# A nanobody against a DUF2442 protein

The target was a DUF2442 domain-containing protein from Gammaproteobacteria. Its site comprised acid-rich strands and loops beside a hydrophobic helical patch.

Target sequence: MKLQAFEHKKQYVFVLEFEDHSRVEADLSSLLADYVEPSAIKTAQIDPDWGCLMFKDGMVDIEPKTLYKFAMKNQ

Starting nanobody: QVQLQESGGGVVGPGGSLRLACAFSGRKISHYNMAWFRQTPGEERDFVAAISRKRSYTSYGDFVEGRFTITRDNAKNTVNLQMNFLKPEDTADYYCAAFRFTVGEPVKFYWGQGTQVTVSS

The predicted pose of the binder on its target:
């Protein structure tokens, strides 16, 4: 389930849109805080090859399936 | 099989320069973040520099103090470390590494065999 778009709200809170057109606001801090410091959150982008959320220009990534499962569980 | 081979080490005087190279093979280097570490006898490996797989994000150990530059050429499957203004304390074995930080997965590092850098008067 690929990520199609996102909107960063604040801190680790994102609105995520997946290829099935689901749209979810999720706090990603439990996934990201150990990998992405607060100052690097603005580096969020979608990797066009995998459809994953990534940070620091690919230094850190989240598999799309992992992100989808987390977002749906924590609605 | 991922394989890494370093080259370019040697002996240089204080204030001198060396350029290390790392040849990556077995897979596409563009799928990996790349790093350099260094090690002196009896110590743990120390972080020197890292570069993201898309090339635009770099990080350096504090002791580098702007003297080293990591670059990568994904078409040639190589990573380089340009080292300037070398000091005796930069003497170490330098290791190239490849890795991915995927959230929820164990981090795995692939290591080269190392190349010796000696800075002596």
């Amino acid at each position: 389930m690929k990520l199609q778009a996102f909107e960063h709200k604040k801190q680790y809170v994102f609105v995520l849109e997946f290829e099935d057109h689901s749209r979810v606001e999720a706090d990603l801090s439990s996934l990201l805080a150990d990998y992405v410091e607060p100052s690097a959150i603005k580096t969020a982008q979608i990797d066009p090859d995998w459809g994953c959320l990534m940070f620091k220009d690919g230094m850190v990534d989240i598999e799309p399936k992992t992100l989808y499962k987390f977002a749906m569980k924590n609605q | 099989q991922v394989q890494l081979q370093e080259s370019g080490g040697g002996v240089v005087g204080p204030g001198g320069s060396l350029r290390l190279a790392c040849a990556f093979s077995g897979r596409k280097i563009s799928h990996y973040n790349m790093a350099w570490f260094r090690q002196t006898p009896g110590e743990e490996r120390d972080f020197v520099a890292a570069i993201s797989r898309k090339r635009s994000y770099t990080s350096y150990g504090d002791f580098v103090e702007g003297r080293f530059t990591i670059t990568r050429d994904n078409a040639k499957n190589t990573v380089n470390l340009q080292m300037n203004f070398l000091k005796p304390e930069d003497t170490a074995d330098y290791y190239c590494a490849a890795f991915r930080f995927t959230v929820g997965e164990p981090v795995k590092f692939y290591w080269g065999q190392g190349t010796q850098v000696t800075v002596s008067s």

None of these nanobodies was made or assayed, and all structures and outcomes were computed. Residues were numbered sequentially along each chain, not by an antibody scheme.

## Around the target's Asp57 and Met59

The first mutant, Y57S+F99P, replaced two aromatic binder residues: Tyr57 in CDR2, which lay against target Lys56 and Met59, and Phe99 in CDR3, which also touched Met59. It ranked far worse than the starting design and could not be placed reliably on the target. Lost packing around the methionine, or a backbone constrained by proline, may have been responsible.

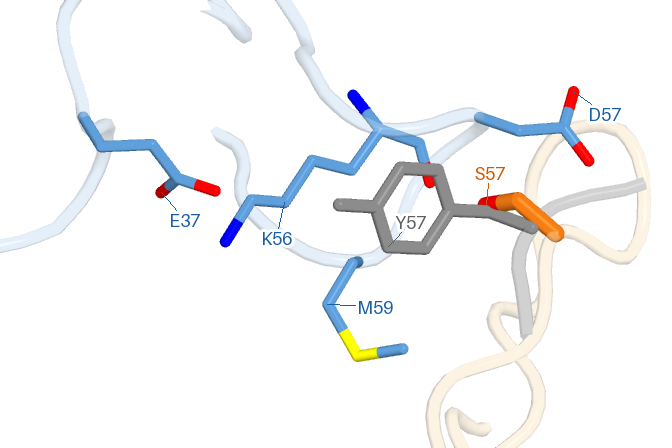
Y57S laid onto the earlier pose near target Lys56, Asp57 and Met59, with the old side chain gray, the new one orange and target residues blue. Only one of the repeated predictions is pictured each time, with dashes for its possible hydrogen bonds; the description keeps to bonds found in a majority of the models.

R53Q removed a CDR2 arginine that formed a salt bridge with target Asp47 and rested against Trp50 and Gly58. Predicted affinity was about the same, and the starting design was retained. The glutamine kept the Gly58 contact and made a backbone hydrogen bond with target Asp57, while binder His31 gained a bond to target Asp49. These gains may have offset the losses, which included the salt bridge.

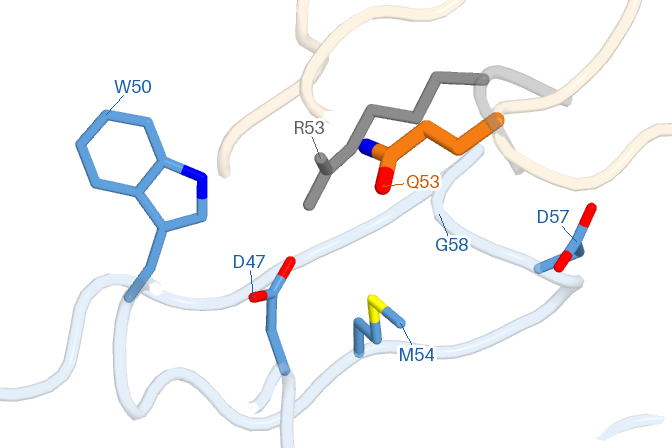
R53Q beside target Asp47, Trp50, Asp57 and Gly58.

Y57R+V103F changed binder Tyr57 again, together with Val103 in CDR3, which nestled against target Leu31, Tyr35 and Ile62 and paired its backbone with Asp61. This mutant was a poorer predicted binder, with no dependable binding geometry. Phenylalanine may have been too bulky for the patch, or arginine unwelcome beside the target's positive Lys56.

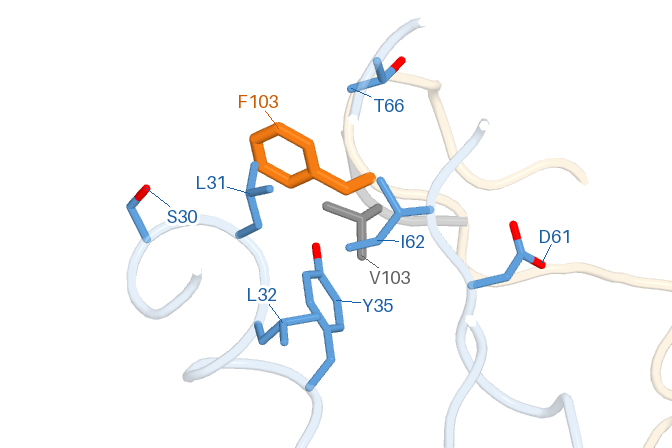
V103F among target Leu31, Tyr35, Asp61 and Ile62.

Binder Ser56 hydrogen-bonded to target Asp57 through both its backbone and its hydroxyl. With S56G, predicted affinity fell. The glycine only grazed Asp57, and new bonds elsewhere apparently did not compensate. Removing the side chain may also have left the CDR2 turn too flexible.

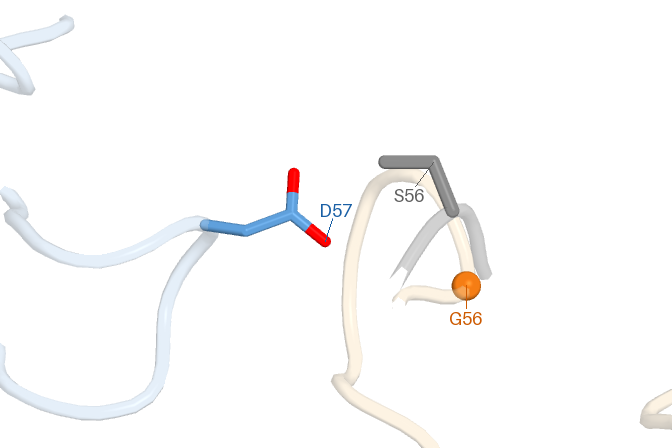
S56G near target Asp57, with the old binder laid onto the new pose.

F99Q exchanged the binder's ring against target Met59 for a polar amide. The mutant ranked worse, and its placement on the target was uncertain. As a single substitution, it suggested that the methionine was better served by a nonpolar partner at this position.

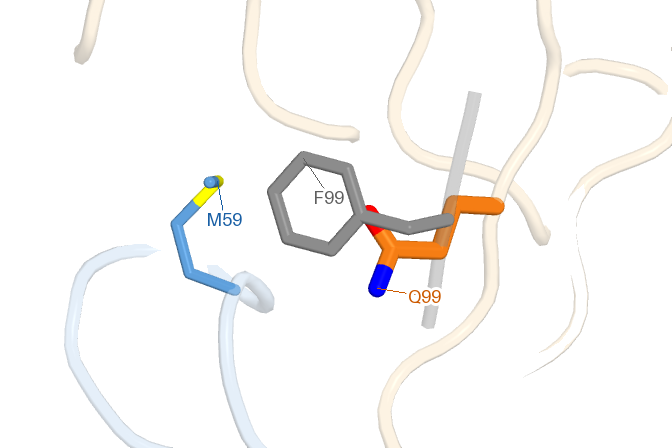
F99Q next to target Met59.

## The Asp61 strand and its flanking loops

K54E+F101N altered binder Lys54, which leaned on target Asp57, and binder Phe101, which covered target Met59 and Val60 and paired its backbone with Asp61. Predicted affinity rose, making this the best design so far. Glu54 bonded to Asp57 through its backbone, while Asn101 kept the Asp61 pairing and now touched target Tyr35. Binder Arg53 also gained a backbone bond with Asp57 and a salt bridge with Asp61. The loops may have settled more favorably, although neither substitution could be credited alone.

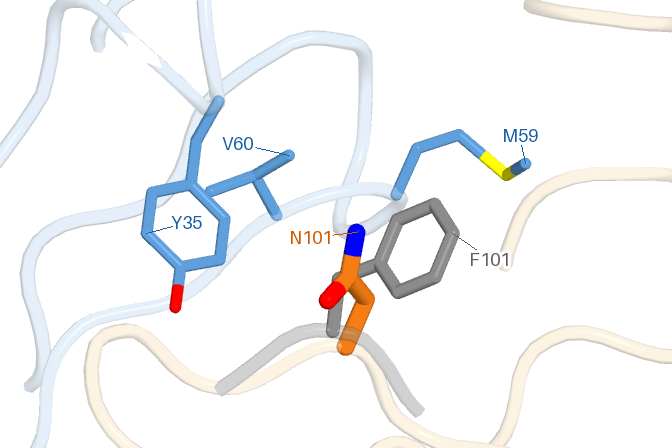
F101N with target Tyr35, Met59 and Val60.

N101R put a long, positive side chain in place of the new asparagine, which touched target Tyr35 and Asp61. The ranking hardly moved, so Asn101 stayed. Arginine reproduced both contacts, suggesting that the backbone pairing mattered more here than the choice between these side chains.

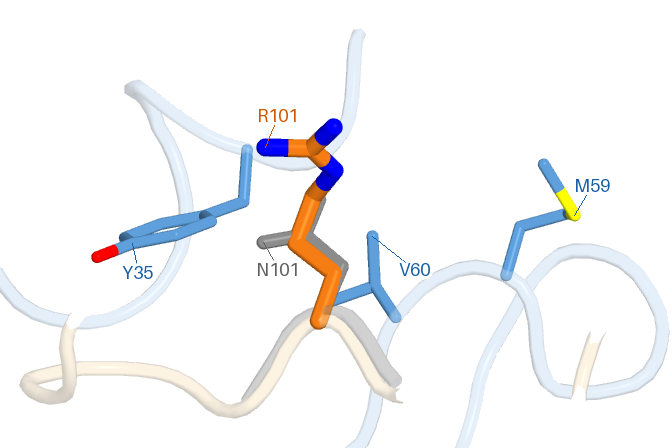
N101R with target Tyr35, Met59 and Val60.

In E54P+T102N, the residues replaced were binder Glu54, with its backbone bond to target Asp57, and binder Thr102, hydrogen-bonded to target Asp61. The result was a far poorer predicted binder. Pro54 lay against target Met54 and Asp57 without that backbone bond, and binder Arg53 and Arg55 each lost one too. Asn102 scarcely reached the target. Proline, which has no amide hydrogen, may have disrupted the turn, while asparagine apparently could not reproduce the threonine's bond.

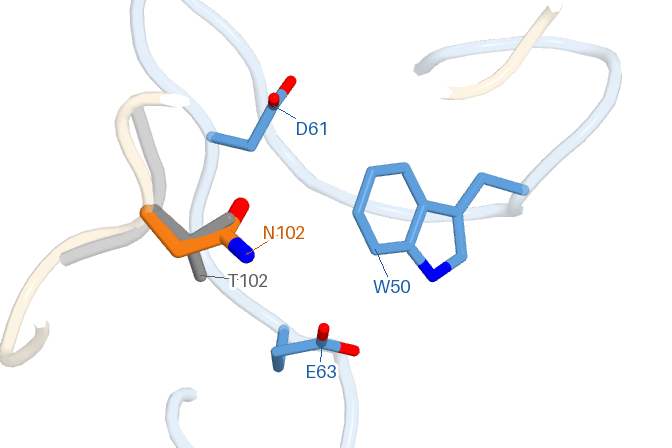
T102N near target Trp50, Asp61 and Glu63.

## Trp50 and the surrounding carboxylates

H31N+F99E replaced CDR1 His31, which bonded to target Asp49 and rested on Trp50, along with binder Phe99 on target Met59. Predicted affinity fell steeply, and no reliable complex emerged. Putting a carboxylate against the methionine was a plausible cause, consistent with the earlier glutamine result.

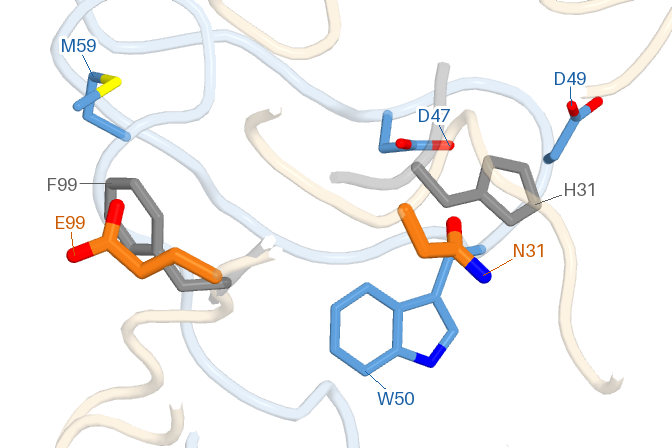
H31N+F99E with target Asp47, Asp49, Trp50 and Met59.

H31N alone changed the same histidine beside target Asp49 and Trp50. This mutant ranked better and was carried forward. Asn31 preserved both contacts, binder Thr102 gained packing against target Asp61, and binder Glu105 no longer sat close to the like-charged target Glu63. Reduced repulsion may have contributed. The comparison also pointed to F99E as the damaging half of the preceding pair.

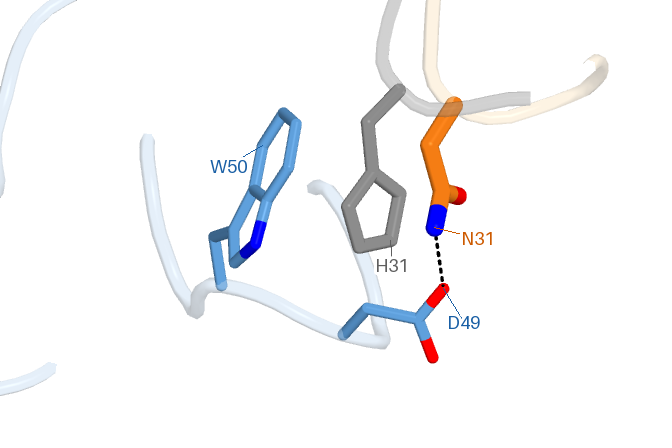
H31N beside target Asp49 and Trp50.

Y57T+T102R changed binder Tyr57, then lying against target Lys56 and Asp57, and binder Thr102, bonded to target Asp61. Predicted affinity was much lower. Yet Thr57 hydrogen-bonded to Asp57, and Arg102 formed salt bridges with target Asp61 and Glu63. The cost may have lain in the missing aromatic ring or in losses elsewhere: binder Lys28 and Asn31 gave up their bonds to target Asp49, as did binder Ser52 to Asp57.

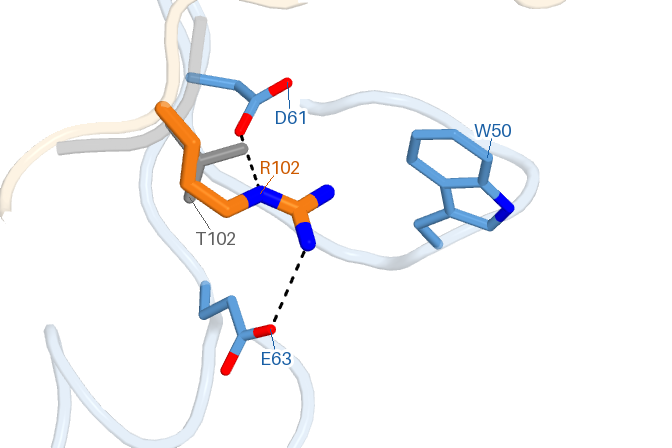
T102R near target Trp50, Asp61 and Glu63.

R100K+V103A shortened two CDR3 side chains. Arg100 had rested on target Trp50 while bridging Asp61 and Glu63, and Val103 had occupied the hydrophobic patch. The mutant ranked far worse. Lys100 made no lasting contact despite its charge, and Ala103 kept target Tyr35 and the backbone pairing but lost Leu31 and Ile62. Arginine's flat guanidinium group and valine's branches probably offered a fit that the replacements lacked.

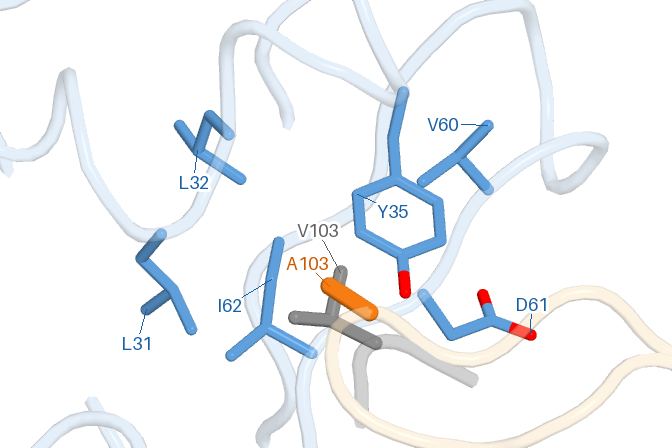
V103A among target Leu31, Tyr35, Asp61 and Ile62.

## The surface from Asp47 to Asp57

R53K+S56L involved two CDR2 residues. Arg53 formed a salt bridge with target Asp47, bonded to Asp57 through its backbone and touched Gly58, while Ser56 met Asp57 through packing and a backbone bond. The pair gave a better predicted binder, which became the best design so far. Lys53 kept the arginine's contacts and added a salt bridge to target Asp49, and Leu56 preserved those of the serine. Binder Lys28 and Asn31 lost their bonds to Asp49, but Asn31 gained a backbone bond to target Trp50. One lysine serving two carboxylates was a plausible benefit, though its effect was not isolated.

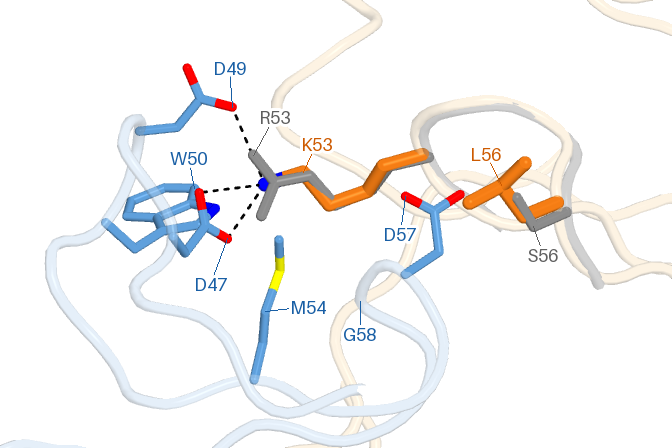
R53K+S56L with target Asp47, Asp49, Asp57 and Gly58.

S52V+L56F replaced binder Ser52, which hydrogen-bonded to target Asp57 and touched Met59, and the new leucine against Asp57. Predicted affinity fell sharply, and the binding geometry became uncertain. Valine lacked the hydroxyl that had probably helped hold the aspartate, and phenylalanine may have crowded the turn.

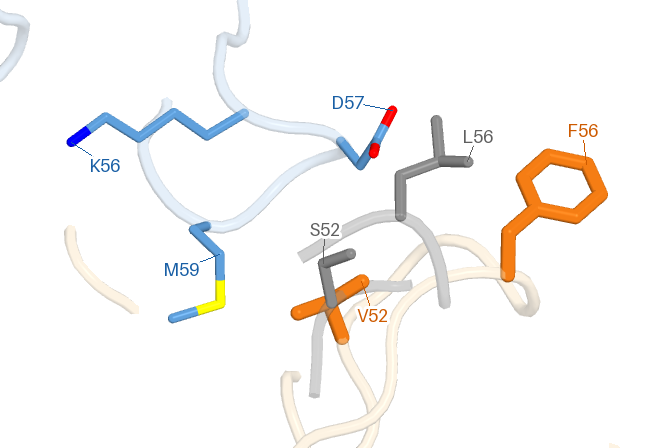
S52V+L56F near target Lys56, Asp57 and Met59.

Y32S+I51F shrank binder Tyr32, which lay against target Trp50, and enlarged binder Ile51, which only brushed target Met59. This was a much poorer predicted binder. Ser32 had no persistent contact, Phe51 remained peripheral, and binder Asn31 lost its hold on target Asp49 and Trp50. Removing the tyrosine may have loosened CDR1, although the larger residue at position 51 could also have disturbed the nanobody's own packing.

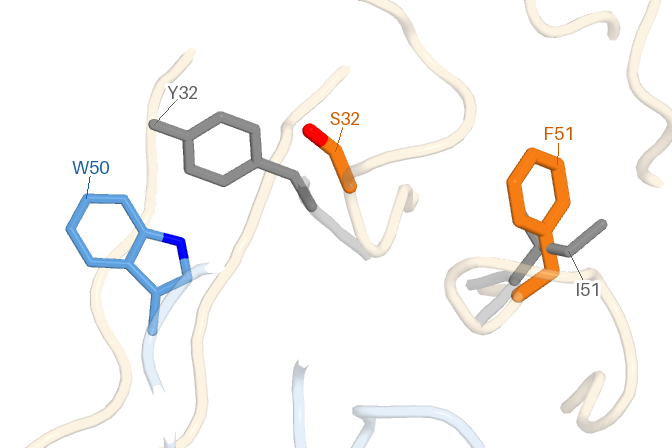
Y32S+I51F with target Trp50.

E54D+R100W changed binder Glu54, backbone-bonded to target Asp57, and the binder arginine spanning target Trp50, Asp61 and Glu63. It ranked far worse than the best design so far. Asp54 kept the bond but brought its negative charge close to Asp57, while Trp100 found no stable partner. Both charge repulsion and the lost salt bridges probably contributed.

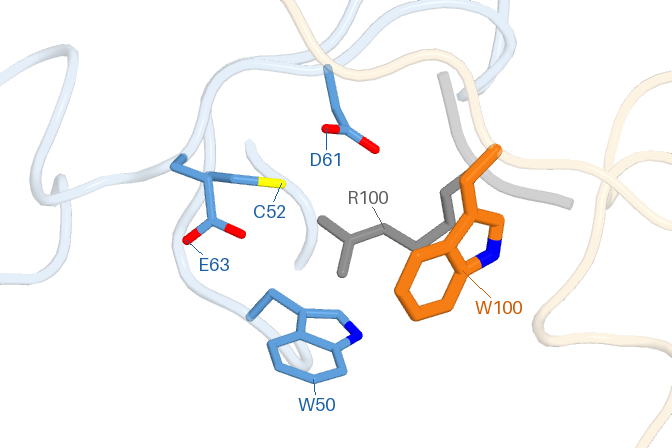
R100W near target Trp50, Asp61 and Glu63.

## The interface as a whole

The best design overall carried H31N+R53K+K54E+S56L+F101N. It ranked far better than the starting nanobody, and its interface was predicted with confidence.

Final sequence: QVQLQESGGGVVGPGGSLRLACAFSGRKISNYNMAWFRQTPGEERDFVAAISKERLYTSYGDFVEGRFTITRDNAKNTVNLQMNFLKPEDTADYYCAAFRNTVGEPVKFYWGQGTQVTVSS

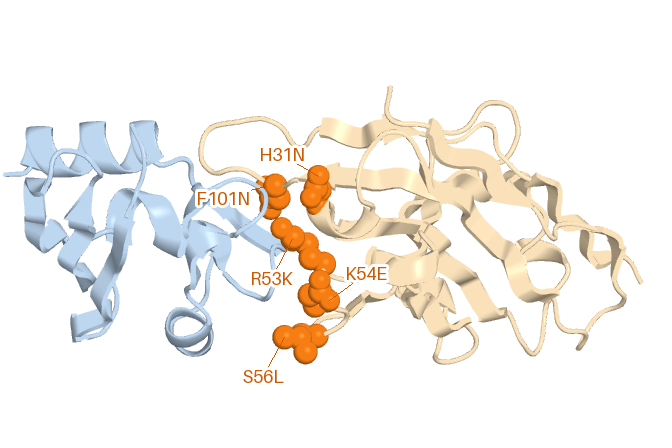
The final complex, with the target pale blue, the binder pale orange and the side chains that differ from the start as orange spheres.

The predictions favored a binder that surrounded target Asp57 with hydrogen bonds from Ser52 and the backbone of positions 53 to 56, with Tyr57 alongside. They favored positive charge in particular places: binder Lys53 between target Asp47 and Asp49, and binder Arg100 across target Trp50, Asp61 and Glu63. Binder Asn31 and Tyr32 suited that tryptophan, and the small hydroxyl-bearing Thr102 suited Asp61. Nonpolar packing came from binder Phe99 on target Met59 and binder Val103 against target Leu31, Tyr35 and Ile62. Binder position 101 paired through its backbone and accepted either asparagine or arginine.

The predictions disfavored a polar or acidic residue at binder position 99 and glycine at 56. On the less certain evidence of paired substitutions, they also argued against proline or aspartate at 54, resizing Val103, or replacing Tyr32, Ser52, Tyr57, Arg100 or Thr102. Even on this acidic surface, extra positive charge did not by itself ensure higher predicted affinity.